Researcher: How can a helical minibinder cover a surface that mixes exposed aromatic and aliphatic side chains with charged and polar ones? The target is small ribosomal subunit protein uS5 from Candidatus Vidania fulgoroideae.

Target sequence: MKEILFHRRTSFVRKGGRNFKYCVFSVIHKNTQLCLGQGKSKNFTEAINKSFKYKKHNLIKPQVKHQTIPKKLESKICKTKLKFKPCLQSHGLIANNIIRNILKNTQIKNIYSEIIGSKNTINVIKATFKILKQIHAK

Starting binder: GRALRRALREEREQLREDRREYLEFLEQLRREAEEAGESEEAIRDIINLVRQLWRQYEEESRNYEEELRELIREAEAAQ

Modeller: It has to bury the greasy parts while leaving the polar groups partners or water. All structures and outcomes here are computed from models of the complex, and none is measured.

Researcher: The first candidate combines A3->I in the binder's first helix, E38->Y in its loop and Y64->F in its second helix. How does it fare?

Modeller: It is predicted to be strongly beneficial, and becomes the running best. I3 reaches the target's Y112, where alanine had no lasting contact, and Y38 grazes the target's N43. F64 gives up a hydrogen bond to the target's A95 backbone but lies against I94 as well as R100. Binder I46 loses its packing on target F44, and binder E60 its salt bridge to K104. Added hydrophobic burial may outweigh those losses, though no replacement can be credited alone.

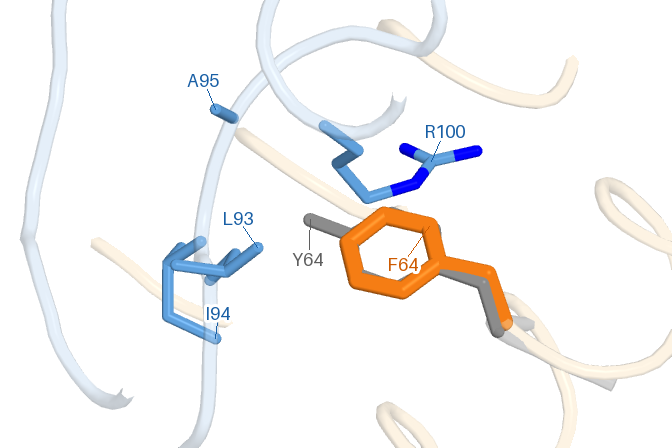
Y64->F beside target I94, A95 and R100, with the old side chain gray, the new one orange and target residues blue. Only one of the repeated predictions is pictured each time, with dashes for its possible hydrogen bonds; some don't hold up in repeat predictions, and the text doesn't count them.

Researcher: What about R6->E in the first helix?

Modeller: That is predicted to be strongly deleterious. Arginine hydrogen-bonds to the target's S113 backbone and rests against E114. Glutamate holds neither contact, probably because it is shorter and repelled by E114.

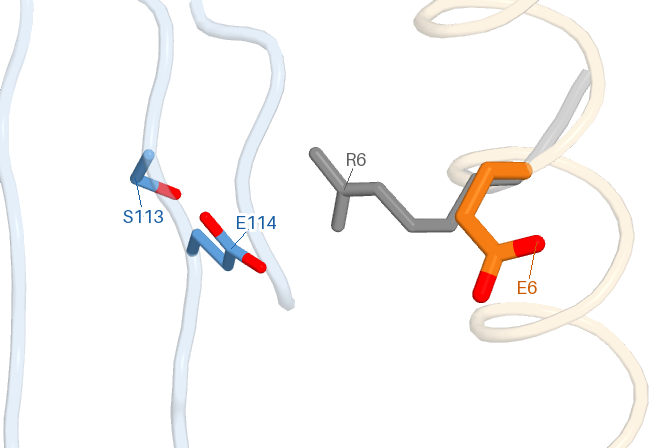
R6->E near target S113 and E114.

Researcher: And Y57->H in the second helix?

Modeller: The prediction is plainly deleterious. Both rings lie against the target's N97, and histidine even adds a hydrogen bond to it, so the contacts don't explain the loss.

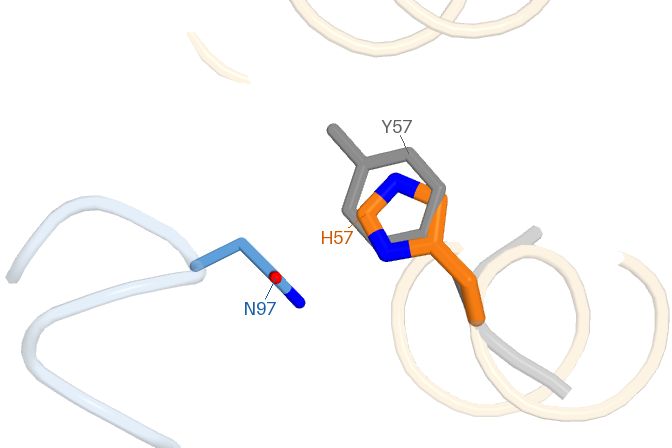
Y57->H beside target N97.

Researcher: What does F64->P do?

Modeller: It is predicted to be strongly deleterious, and no reliable binding pose emerges. Proline removes the ring covering the target's I94 and R100 and, lacking a backbone NH, probably disrupts the second helix too.

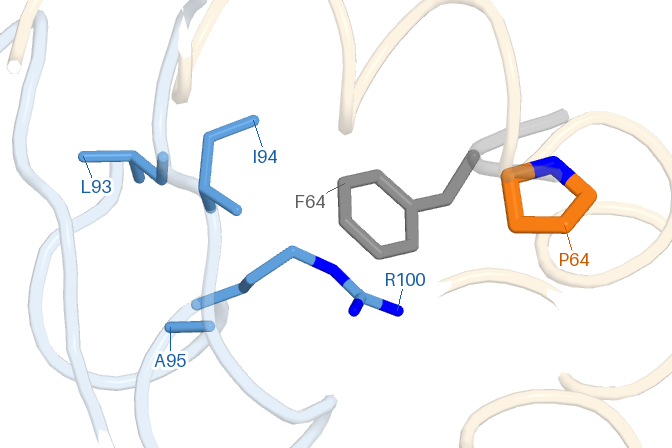
F64->P laid onto the earlier pose, near target I94 and R100.

Researcher: How about L53->H, also in the second helix?

Modeller: This one is predicted to be neutral, so leucine stays. Histidine keeps leucine's contact with the target's I4 and adds a hydrogen bond to its backbone, perhaps just repaying the cost of taking a polar ring out of water.

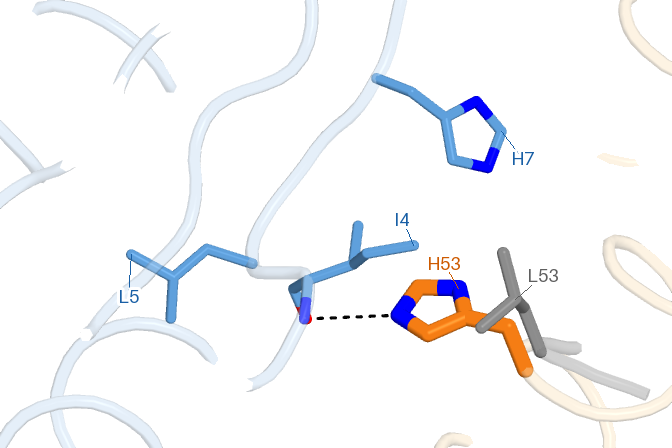
L53->H beside target I4, L5 and H7.

Researcher: What happens with E32->D in the first helix?

Modeller: It is predicted to be strongly beneficial, giving a new running best. Aspartate keeps glutamate's salt bridge to the target's R9, its contact with F20 and its hydrogen bond to Y22, and now also nestles against Y22. The shorter side chain may hold the same charge more snugly, with less flexibility to lose.

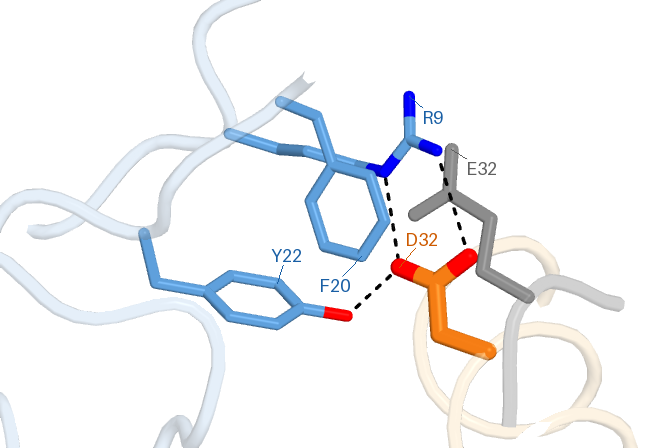
E32->D among target R9, F20 and Y22.

Researcher: Suppose the first helix takes F25->Y, Q28->K and D32->E together.

Modeller: The combination is predicted to be neutral and is not kept, but the binder sits differently. F25 lay among the target's H7, R8, R9, Y22 and F44, whereas Y25 meets T45 and hydrogen-bonds to N49. Binder Q28 and D32 both touched target R9, while K28 and E32 find no stable partner. With the pose changed, this says little about each replacement in the earlier arrangement.

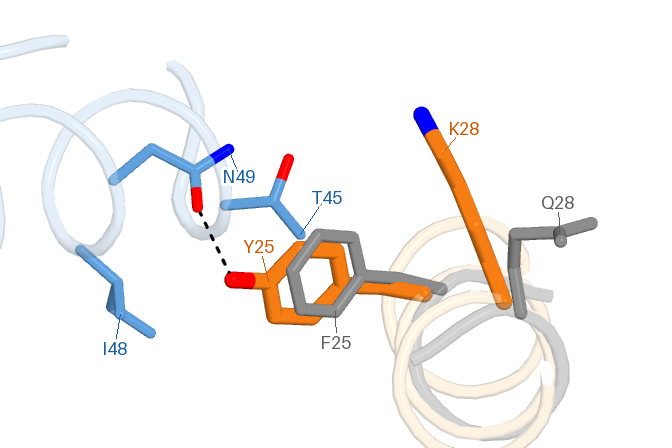
F25->Y and Q28->K near target T45, I48 and N49, with the old binder laid onto the new pose.

Researcher: And E60->Q, F64->I and L71->F along the second helix?

Modeller: Together they are predicted to be strongly deleterious, with no dependable pose. The running best uses E60 to hydrogen-bond to the target's N97, F64 to cover I94 and R100, and L71 to touch H91. Swapping a flat ring for branched isoleucine is a plausible cause, but it isn't isolated.

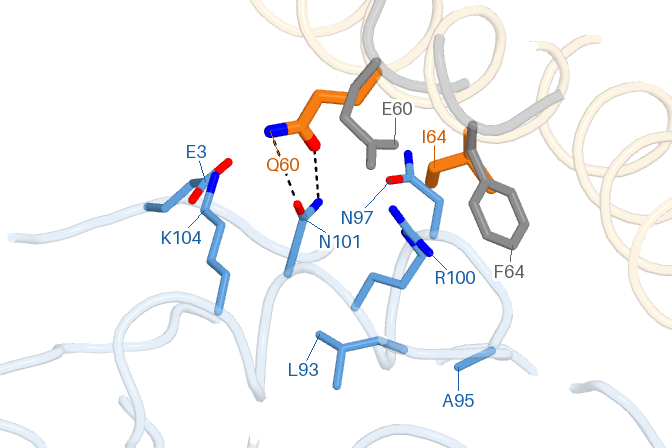
F64->I and E60->Q near target A95, N97 and R100.

Researcher: What about I46->Y in the same helix?

Modeller: It is predicted to be strongly deleterious. Isoleucine only brushes the target's F44 and T45, while tyrosine presses on F44 and hydrogen-bonds to N43. Binder L49 also reaches F44, but binder F25 and L29 both lose it, and F25 loses target R8. The larger ring seems to crowd the first helix off its patch.

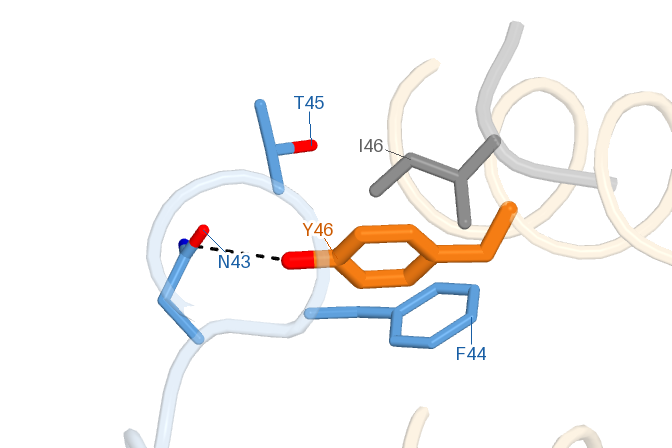
I46->Y beside target N43, F44 and T45.

Researcher: How does E60->S fare by itself?

Modeller: It is predicted to be plainly beneficial, and this candidate becomes the running best. Serine hydrogen-bonds to the target's N97 as glutamate did. In addition, the binder's Y57 backbone bonds to N97, and binder I46 settles against target F44. A small, uncharged side chain may let the second helix sit closer.

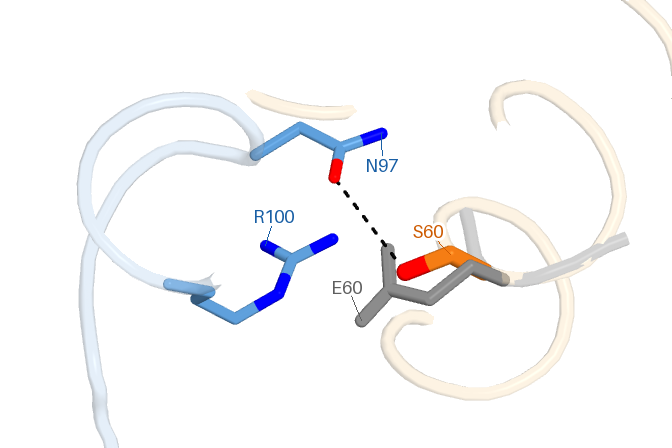
E60->S near target N97 and R100.

Researcher: Take R31->E in the first helix, with E67->Q and L71->Q in the second.

Modeller: That set is predicted to be neutral and is left aside. Position 31 has no regular partner either way. Previously E67 had none and L71 leaned on the target's H91; now both glutamines hydrogen-bond to the H91 backbone, and binder R6 rests on target E114. The new bonds may merely replace bonds to water.

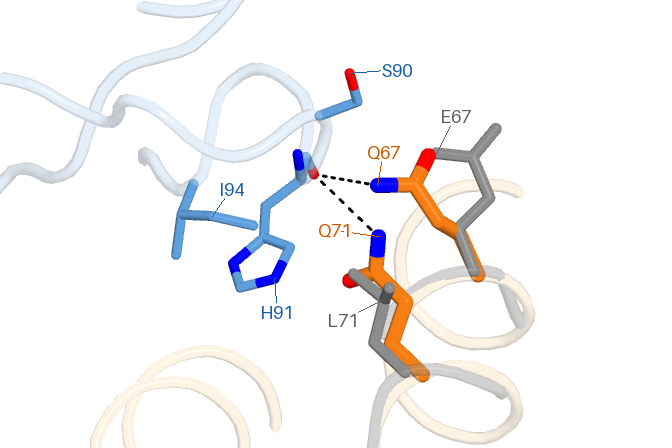
L71->Q and E67->Q near target S90, H91 and I94.

Researcher: What if F64->Y restores the starting residue?

Modeller: The prediction is neutral, and phenylalanine stays. Tyrosine covers the target's I94 and R100 just as well and regains the hydrogen bond to the A95 backbone. The ring seems to matter more than the hydroxyl, which suggests that the first candidate's gain came from its other replacements.

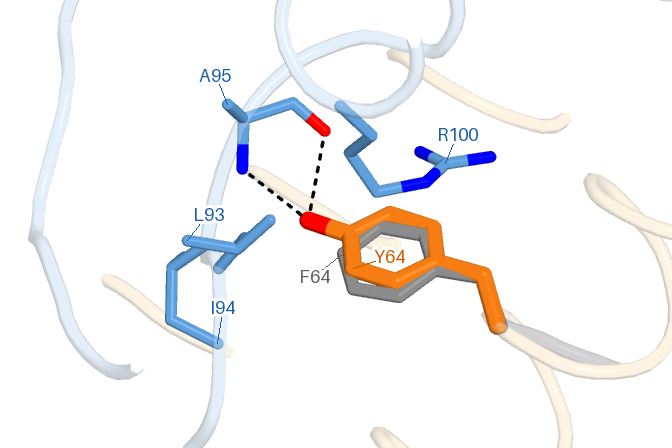
F64->Y beside target I94, A95 and R100.

Researcher: And Q28->W, Y38->T and F64->V, spread over both helices and the loop?

Modeller: They are predicted to be strongly deleterious, leaving the pose uncertain. Before the change, Q28 touches the target's R9, Y38 hydrogen-bonds to N43, and F64 covers I94 and R100. Blame can't be assigned, though once again a candidate without an aromatic ring at 64 has no trustworthy pose.

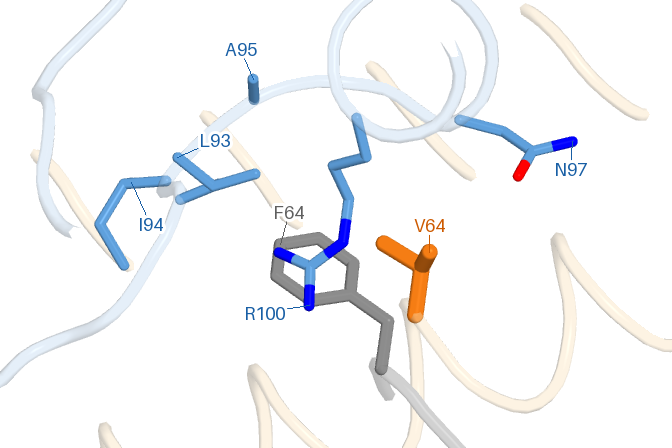
F64->V near target I94, A95 and R100.

Researcher: What does L71->T do, late in the second helix?

Modeller: It is predicted to be neutral, so it isn't adopted. Threonine touches the target's H91 as leucine does, and binder R6 gains contact with target E114. This edge of the interface appears not to need a large hydrophobic group.

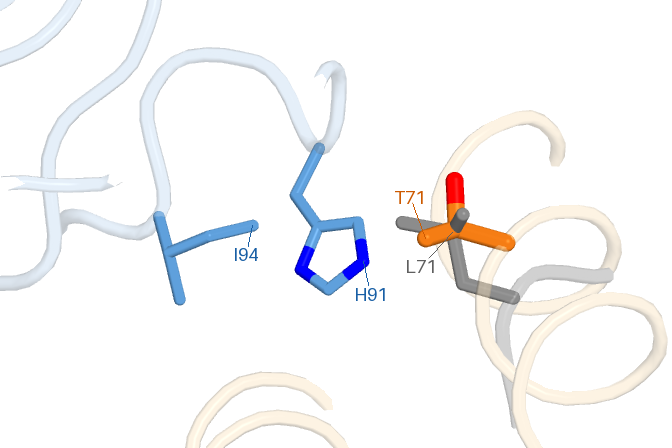
L71->T near target H91 and I94.

Researcher: How about Y57->G?

Modeller: That too is predicted to be neutral, and tyrosine remains. Tyrosine lies on the target's N97 and bonds to it through the backbone. Glycine hardly reaches N97, and binder I46 slips off target F44. The ring appears dispensable here, so histidine's penalty in an earlier background was probably not simply from losing tyrosine.

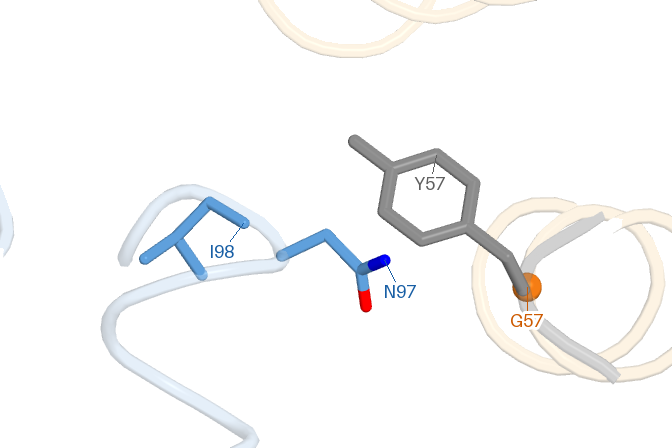
Y57->G near target N97 and I98.

Researcher: And Q28->H alone?

Modeller: Its predicted effect is neutral, leaving the running best unchanged. Both side chains rest against the target's R9, which apparently accepts either polar neighbor.

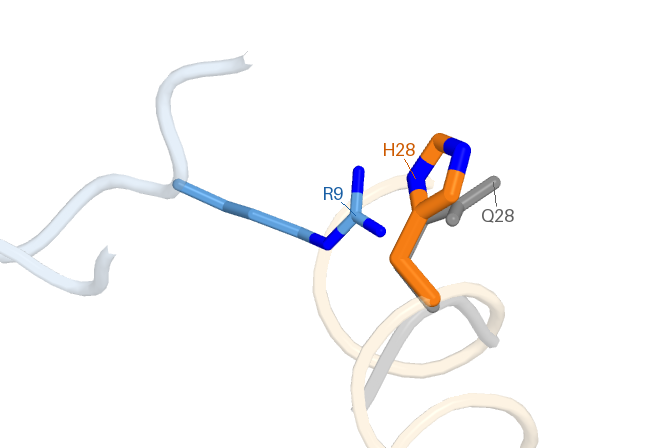
Q28->H beside target R9.

Researcher: What about Y38->H in the loop?

Modeller: It is predicted to be neutral and is not carried forward. Tyrosine's hydrogen bond to the target's N43 gives way to a glancing contact, while binder R6 picks up target E114. The loop's bond seems to contribute little.

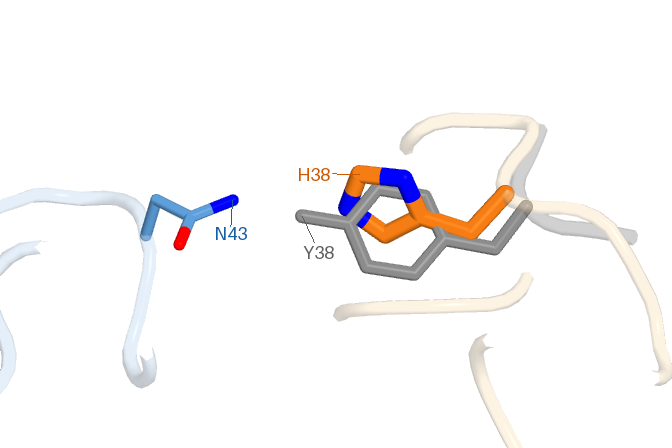
Y38->H near target N43.

Researcher: Which design is best overall?

Modeller: The one carrying A3->I, E32->D, E38->Y, E60->S and Y64->F, which is predicted to be far better than the start and has a confidently modelled interface.

Final binder: GRILRRALREEREQLREDRREYLEFLEQLRRDAEEAGYSEEAIRDIINLVRQLWRQYEESSRNFEEELRELIREAEAAQ

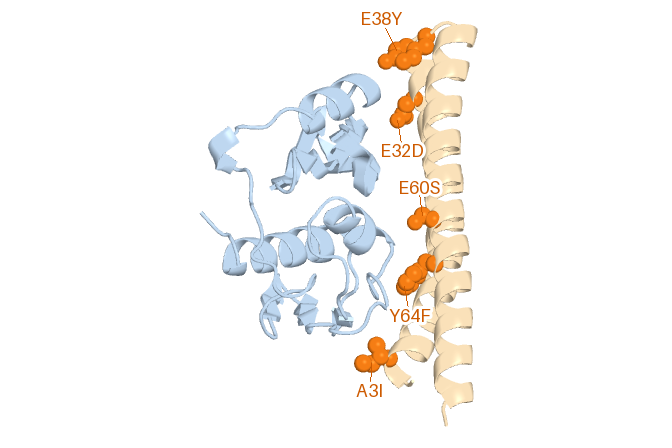
The final complex, with the target pale blue, the binder pale orange and side chains that differ from the start as orange spheres.

Researcher: So what does this target want from a binder?

Modeller: The predictions favor hydrophobic cover on two patches. Binder F25, L29, I46 and V50 gather around the target's F44, while binder L4 and an aromatic ring at 64, phenylalanine or tyrosine, cover the target's I94, with binder I3 on target Y112.

Around these, they favor matched charges: arginine at binder position 6 facing target E114, and a short aspartate at 32 facing target R9 and Y22. Binder E10 and E11 pair with target K119 and R100, though neither is varied here. At binder position 60, a small serine is preferred to glutamate beside target N97.

Binder positions 28, 38, 53 and 71 tolerate some substitution, and extra hydrogen bonds alone bring no predicted gain. The models argue against an acid at 6, a bulky ring at 46, histidine at 57 and proline at 64 and, less certainly, against branched aliphatic side chains at 64.